Designing a minibinder against a methyltransferase type 11 domain-containing protein

The target is an archaeal methyltransferase type 11 domain-containing protein.

Target sequence: MKLGRIEKWFMNTQKHAEHVVNRAQKLLEYVELKENQDFLEIGCGSGMVSKYIAEKYRLNVTGVDVDPEQIEFAKKNNSNACFLEADATHLAFKDNSFDIVLSFGVMHHIYNWLDAMEEIKRVLRPKGYFIYMDLVYHELTAKI

Starting binder sequence: DLFEELIEAVSRLEEKGIVVYLELAFNPDDNGKLEVLEKNPILYDIDDEDGDEEFDDEENKEIAEKIQELFIEILEEIFNN

The predicted pose of the binder on its target:
């Protein structure tokens, strides 16, 4: 496991989620956040980042992940956001549904990540914000 | 093309045991063109457990910035088409 320390950083533990949110806050300073904006987290895991965002900014947060066990944990531990099992390459949302989309640590795991990017484009409203926090390395490029 | 250039740049760093982590914020403009609001390339040594040293020499920094620009160009093509 050559990415050991970096991969641990992407794990959805309470400690790692706090570090991720602190870095996401810097990126969010470019966004004029308003209450009740629609926010999507792709690859939400157990929902710790989504929980923090919903609580701090009072947004309508939806978190999605392909892993149903992660979604089960997210629903049990967070009442302030909506959690759904979903494939990022085929989202069950209408066009222009979200003001903000965040992708943290999930894109490098997706084989057809370009399709996920097309879905992000589709569900993001005009003048919406896309925040990308991830590796760019051989697995991301191996399927080009 | 852009993907071939990205693969080459990524391979050059990975041969040295280095990977790039990107933090990017994007906002499509009124014409649908992607506007980059924030970009922050961070280099990690795969074998270094402390892993947060950002630009440890000029060659690696230049390659990482090229990777970031190529990645952004790929996203711009997706969002603009």
């Amino acid at each position: 496991m050559k990415l050991g320390r970096i991969e641990k950083w992407f794990m959805n533990t309470q400690k790692h989620a706090e570090h991720v949110v602190n870095r996401a806050q810097k990126l969010l300073e470019y966004v004029e956040l308003k209450e009740n904006q629609d926010f999507l987290e792709i690859g939400c895991g157990s929902g710790m980042v989504s929980k923090y965002i919903a609580e701090k900014y009072r947004l309508n947060v939806t978190g999605v992940d392909v892993d149903p066990e992660q979604i089960e944990f997210a629903k049990k531990n967070n009442s302030n956001a909506c959690f759904l099992e979903a494939d990022a390459t085929h989202l069950a949302f209408k066009d222009n549904s979200f003001d903000i989309v965040l992708s943290f640590g999930v894109m490098h795991h997706i084989y057809n990540w370009l399709d996920a990017m097309e879905e992000i484009k589709r569900v993001l409203r005009p003048k919406g914000y896309f925040i990308y926090m991830d590796l760019v390395y051989h697995e991301l490029t191996a399927k080009i | 093309d852009l993907f071939e250039e990205l693969i080459e740049a990524v391979s050059r760093l990975e041969e040295k045991g280095i990977v790039v982590y990107l933090e990017l914020a994007f906002n499509p403009d009124d014409n649908g063109k992607l506007e980059v609001l924030e970009k922050n390339p961070i280099l990690y040594d795969i074998d270094d457990e402390d892993g947060d040293e950002e630009f440890d020499d000029e060659e690696n920094k230049e390659i990482a910035e090229k990777i970031q620009e190529l990645f952004i160009e790929i996203l711009e093509e997706i969002f603009n088409n």

All structures and binding effects described here are computed, not measured.

Q: The starting binder is the first template, the best design so far. Its I67, in helix 2, rests against target V136. Predict the consequence of the mutation I67V for target engagement.

A: Probably no change in engagement, so the template stays. V67 still reaches target V136, which suggests that the extra carbon of isoleucine adds little to this hydrophobic contact.

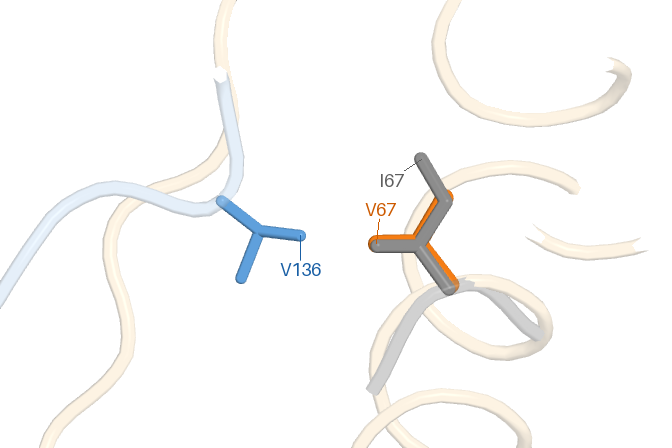
I67V beside target V136, with the old side chain in gray, the new one in orange and target residues in blue. Throughout, dashed lines are the polar contacts of just the one model drawn; a bond that most other predictions lack is treated as absent in the text.

Q: In binder helix 1, F3 touches target L114 and I144, while E14 lies against target Y137 and H138, hydrogen-bonding to the latter. How does F3D/E14R fare against the template?

A: It is predicted to fare about equally and is not kept. D3 meets target K143 instead, and R14 retains only Y137. Either the lost contacts matter little or the two mutations offset each other.

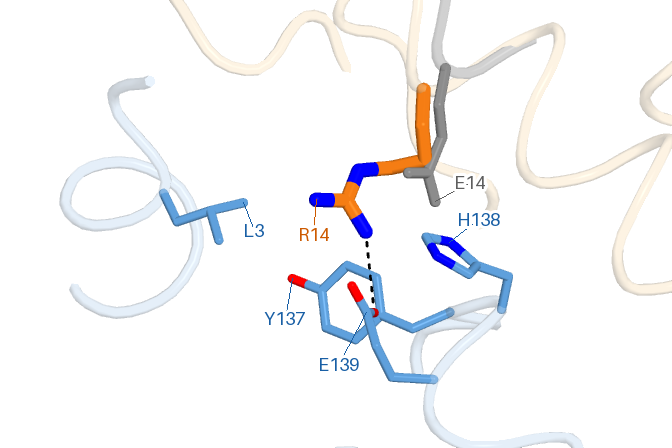
E14R with target Y137, H138 and E139.

Q: V20, in binder strand 1, forms a backbone hydrogen bond with target V136. Tell me if V20P compromises binding.

A: No, predicted binding is intact, and the template is unchanged. P20 keeps the bond. Proline has no backbone NH to donate, so this position presumably needs only its carbonyl.

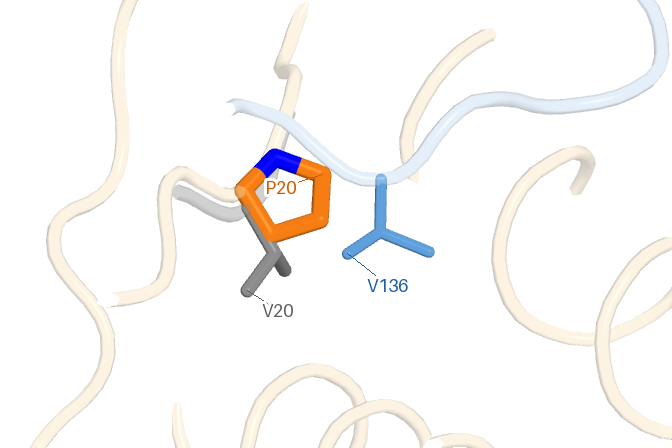
V20P next to target V136.

Q: Binder Y21, in strand 1, contacts target W9, F10, M133, D134 and L135. Binder I78, in helix 2, touches target M117 and hydrogen-bonds through its backbone to K121. Should I expect Y21W/I78W to leave binding intact, or change it?

A: Expect it to leave binding intact; neither mutation is carried forward. W21 trades target W9 for F104, and W78 adds packing against target E118 and K121 and a hydrogen bond to E118. Both rings find room, but the added contacts bring no net gain.

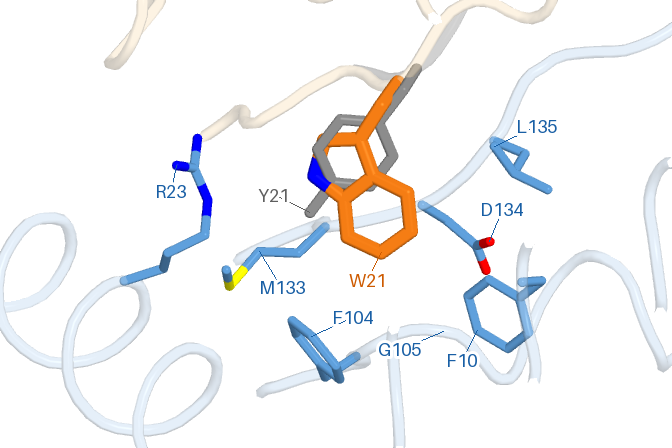
Y21W among target F10, F104, M133, D134 and L135.

Q: Binder F26, in strand 1, pairs its backbone with target F130. Is the effect of F26Y on affinity positive, negative, or null?

A: Null, as modelled, so F26 stays. Y26 makes the same backbone bond, and its hydroxyl finds no target partner, which probably explains the indifference.

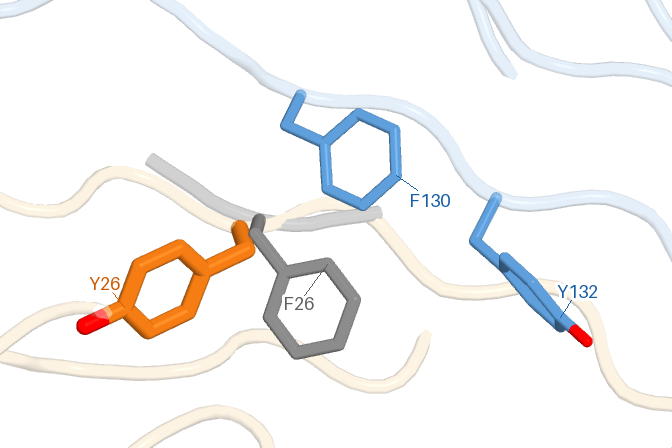
F26Y with target F130 and Y132.

Q: Binder L22, in strand 1, leans on target Y132 and V136 and pairs its backbone with D134. Is binding enhanced by L22A?

A: No, it is predicted to be essentially unaltered, and the template stands. A22 loses both side-chain contacts but keeps the hydrogen bond, suggesting that the backbone does the main work here.

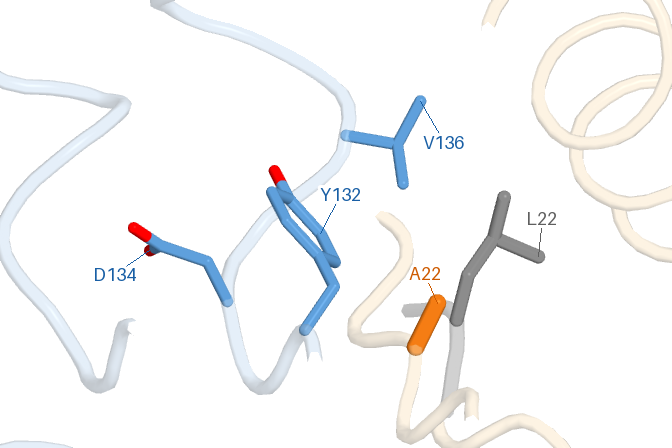
L22A with target Y132, D134 and V136.

Q: Binder Y21 spans target W9 and F10 on a helix and M133, D134 and L135 on a strand. Predict the consequence of Y21L for engagement.

A: Probably stronger engagement, and this variant becomes the template. L21 keeps the strand contacts and gives up W9 and F10, while binder V19 and I46 now meet target W9. A compact aliphatic side chain may fit better than tyrosine or tryptophan. The contacts leave this uncertain, since similar shifts accompanied Y21W without a gain.

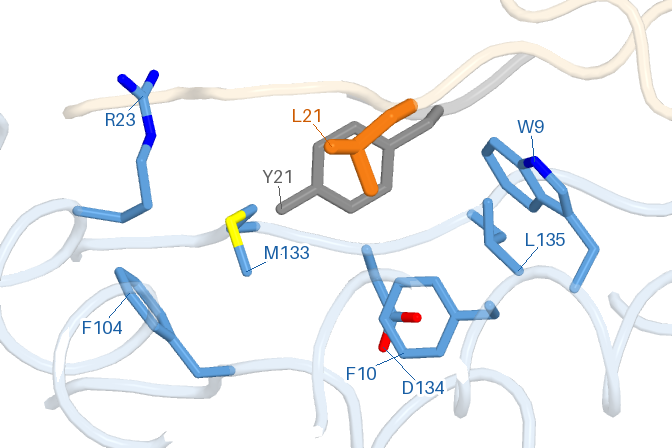
Y21L amid target W9, F10, M133, D134 and L135.

Q: In the new template, binder F3 touches target L114, and binder I78 contacts target M117 and E118, with a backbone bond to K121. How does F3M/I78Y compare?

A: It fares far worse in the prediction and is dropped. M3 touches target W113 and L114. Y78 keeps the K121 bond but leaves M117 and E118 for L114, and binder L6 and I7 lose target T141. Both helices may be seated less well, though this trial cannot separate the mutations.

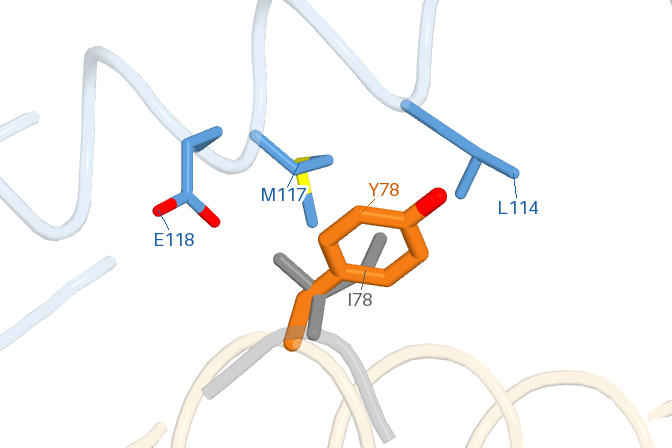
I78Y with target L114, M117 and E118.

Q: Binder L24, in strand 1, meets target Y132 through both backbone and side chain. Binder F71, in helix 2, sits against target W113 and Y132. Tell me if L24F/F71Y compromises binding.

A: Yes, predicted binding is compromised, so the template stays. F24 keeps its contacts, and Y71 adds target V136 and a hydrogen bond to Y132. However, binder N27 loses a hydrogen bond to target G128, and binder D30 its salt bridge to K127. Extra bulk around Y132 may disturb the strand's far end.

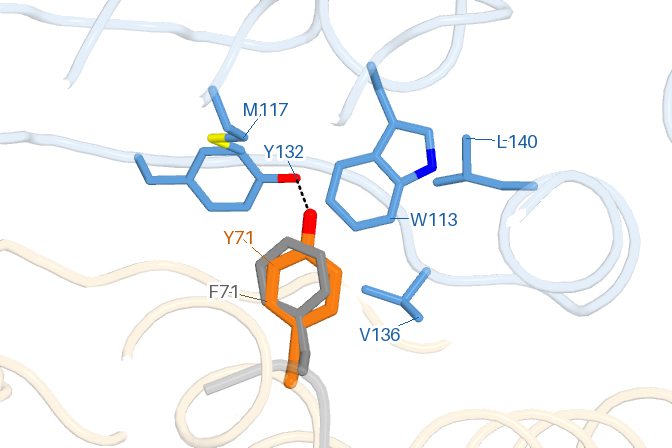
F71Y with target W113, Y132 and V136.

Q: Binder F3 touches target L114. Binder E23, in strand 1, forms a salt bridge with target R23 and lies against L27 and M133. Should I expect F3L/E23D to leave binding intact, or change it?

A: Expect a change for the worse; the pair is set aside. L3 only grazes target W113 and L114. D23 keeps the salt bridge and L27 but loses target M133, as does binder L21. Shortening either side chain could be loosening the fit.

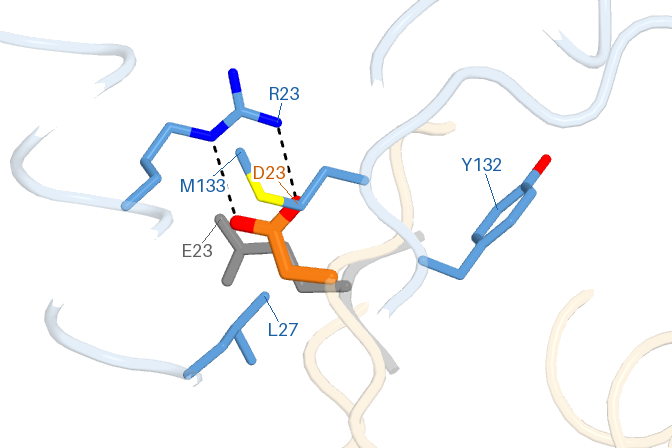
E23D with target R23, L27 and M133.

Q: Binder I7, in helix 1, rests on target T141, and binder L75, in helix 2, on target M117. Is the effect of I7M/L75M on affinity positive, negative, or null?

A: Negative, by computation, and neither is kept. M7 moves to target H138, while M75 adds F130. Binder F3, L6 and F71 lose target L114, T141 and W113, respectively. Flexible methionines may brace the helices less well than the branched residues do.

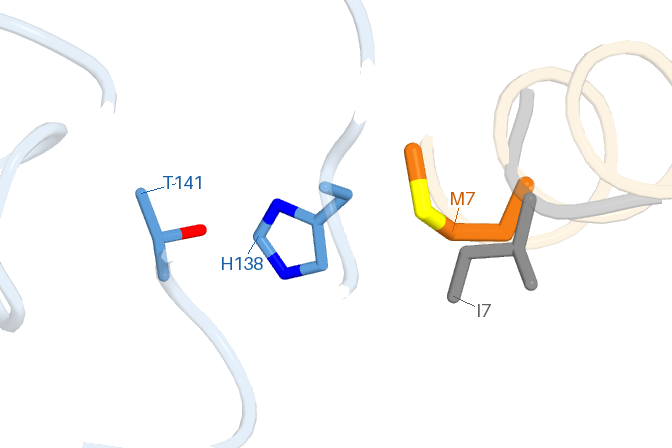
I7M near target H138 and T141.

Q: Binder F3, near the start of helix 1, contacts target L114. Is binding enhanced by F3M alone?

A: No, modelled binding is essentially unaltered, and F3 remains. M3 simply touches target W113 instead. The large loss with F3M/I78Y therefore probably comes from I78Y or the combination. Size alone is an unlikely cause, since tryptophan at binder position 78 was tolerated in an earlier pair.

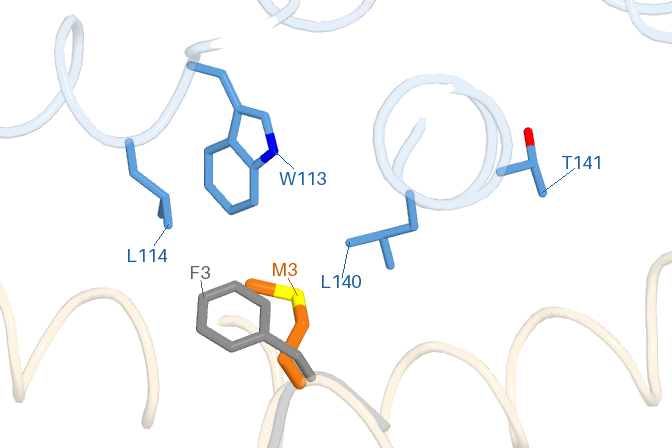
F3M with target W113, L114, L140 and T141.

Q: Binder E23 pairs its charge with target R23 and packs against L27 and M133. Predict the consequence of E23I for engagement.

A: Probably weaker engagement, so E23 stays. I23 touches all three target residues but cannot form the salt bridge. Further along, binder N27 and D30 lose their polar links to target K127 and G128. Glutamate may suit this site by offering both charge and reach, whereas aspartate offers only the charge.

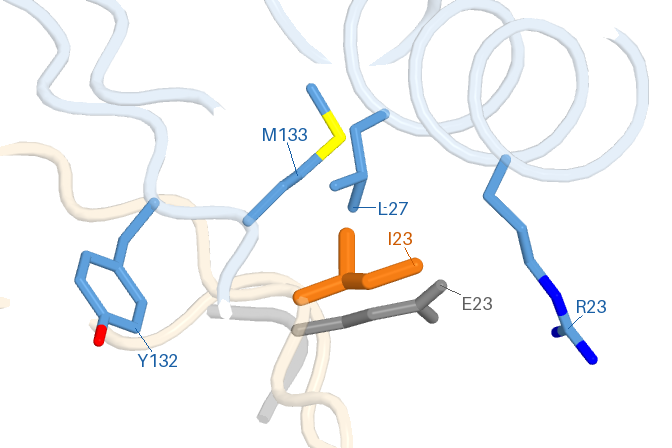
E23I with target R23, L27 and M133.

Q: Binder L6, in helix 1, contacts target V136 and T141. Binder L22 also touches V136 and pairs its backbone with target D134. How does L6I/L22I fare against the template?

A: It is predicted to fare worse and is discarded. I22 keeps its contacts, but the binder's new I6 loses target V136, and binder F3 and F79 lose target L114 and F130. Branching closer to the backbone may fit poorly at either position.

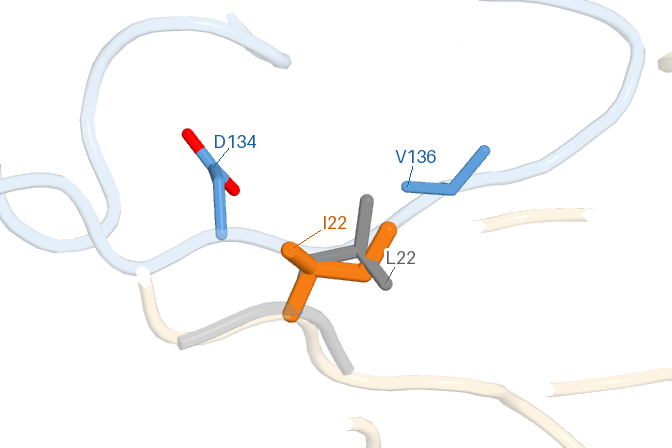
L22I beside target D134 and V136.

Q: Binder L24 lies against target Y132 and shares a backbone hydrogen bond with it. Tell me if L24Y compromises binding.

A: Yes, predicted binding is severely compromised, and L24 is retained. Y24 makes the same contacts, so they do not explain the loss. An aromatic ring may be too bulky here, which would also fit L24F/F71Y, and a buried hydroxyl could add to the cost.

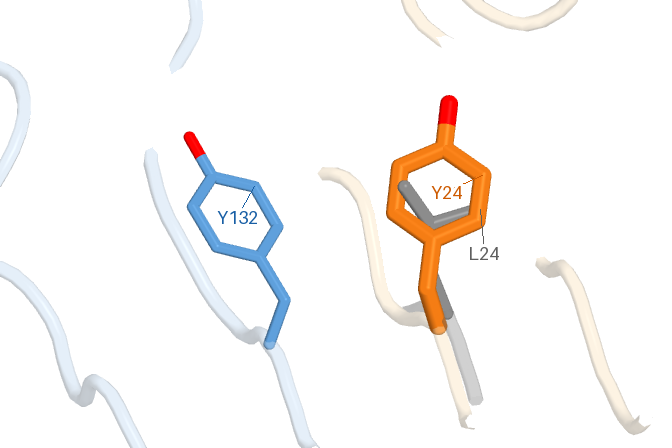
L24Y against target Y132.

Q: Binder V10, in helix 1, touches target V136 and Y137, and binder F71 meets target W113 and Y132. Should I expect V10I/F71R to leave binding intact, or change it?

A: Expect a large change for the worse; the template holds. I10 adds target H138 and T141. R71 keeps W113, gains V136 and swaps packing on Y132 for a hydrogen bond, while binder N27 loses its bonds to target K127 and G128. A charge in this hydrophobic patch is a plausible cause, but crowding by I10 cannot be excluded.

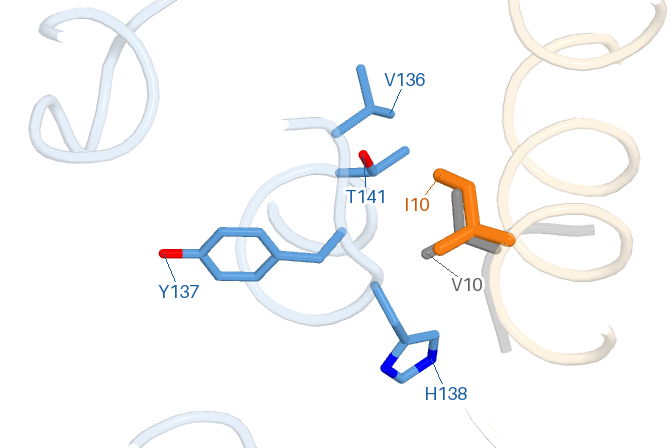
V10I with target V136, Y137, H138 and T141.

Q: Binder L6 and I67 both contact target V136, and L6 also reaches T141. Is the effect of L6K/I67L on affinity positive, negative, or null?

A: The computed effect is negative, so the pair is dropped. L67 still meets target V136, but K6 keeps only T141, and binder F3, I7 and F79 each lose a contact. Both weakened variants with a mutation at binder position 6 lose its V136 contact, hinting that leucine matters, though neither isolates it.

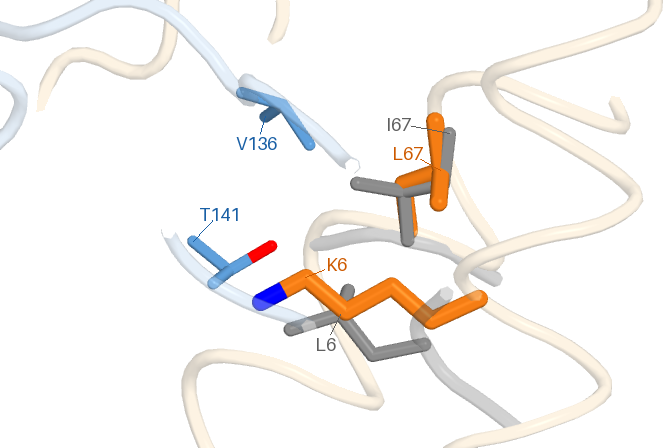
L6K and I67L with target V136 and T141.

Q: Binder F79, at the end of helix 2, lies against target K121 and F130, with a backbone hydrogen bond to K121. Is binding enhanced by F79E?

A: No, it is predicted to be diminished, and F79 stays. E79 forms a salt bridge with target K121 but gives up the packing and the backbone bond. An ion pair, probably exposed to water, seems a poor exchange for the ring's hydrophobic contact.

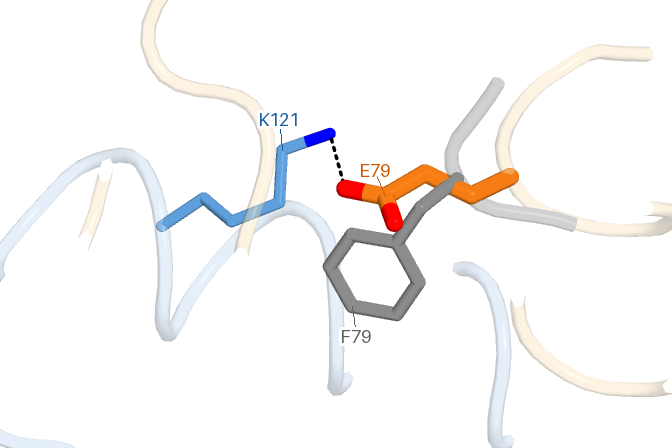
F79E near target K121, with the old binder laid onto the new pose.

Q: At the end of binder strand 1, N27 hydrogen-bonds to the backbone of target K127 and G128 and touches Y129, while P28 rests on target L124. Predict the consequence of N27K/P28L for engagement.

A: Probably much stronger engagement, and this becomes the template. Binder K27 lies along target K127 and Y129. L28 keeps L124 and forms backbone-to-backbone hydrogen bonds with target K127 and G128, and binder D29 adds another to K127. Replacing proline frees a backbone NH, which plausibly extends the strand pairing, although neither mutation is tested alone.

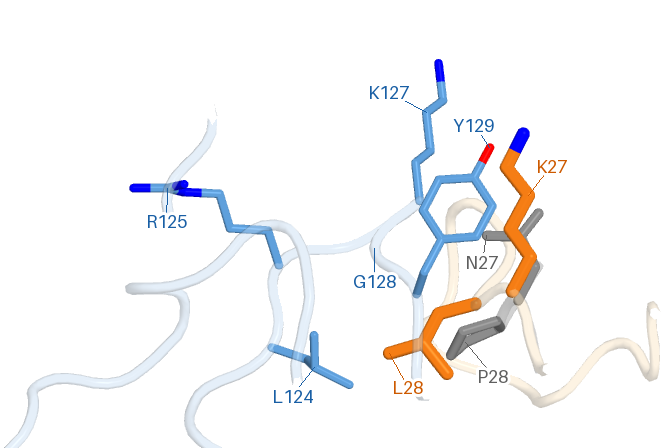
N27K and P28L with target L124, K127, G128 and Y129.

The best design overall is this last template, carrying Y21L/N27K/P28L. It is predicted to bind far better than the starting binder, and its interface is modelled with confidence.

Final binder sequence: DLFEELIEAVSRLEEKGIVVLLELAFKLDDNGKLEVLEKNPILYDIDDEDGDEEFDDEENKEIAEKIQELFIEILEEIFNN

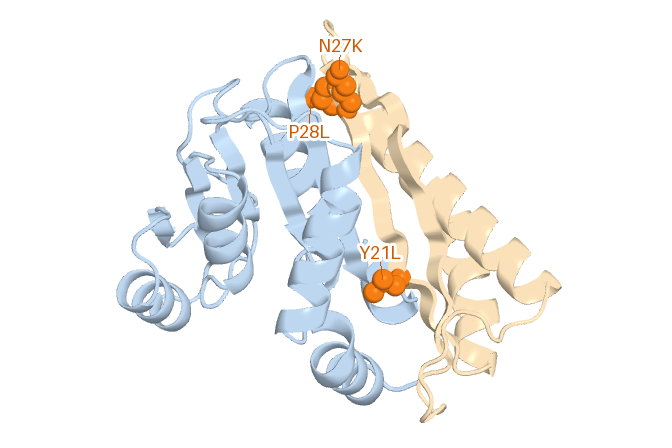
The final complex, with the target in pale blue, the binder in pale orange and the mutated side chains as orange spheres.

The predictions favor a binder whose first strand pairs with the target's backbone, through binder positions 20, 22, 24 and 26 at target V136, D134, Y132 and F130, and onward through 28 and 29 at target G128 and K127. Along that strand they favor leucine at 21 and 24, glutamate at 23 facing target R23, and lysine and leucine together at 27 and 28. Positions 20, 22 and 26 tolerate at least some substitution.

On the binder's helices, the predictions favor hydrophobic side chains: L6, I7 and V10 facing target V136, Y137 and T141, and F71, L75, I78 and F79 facing target W113, M117, K121, F130 and Y132. Binder positions 3 and 67 are more forgiving. The clearest things to avoid are tyrosine at 24, isoleucine at 23 and glutamate at 79. Evidence from paired mutations also argues against proline at 28, tyrosine at 78 and positive charges at 6 or 71.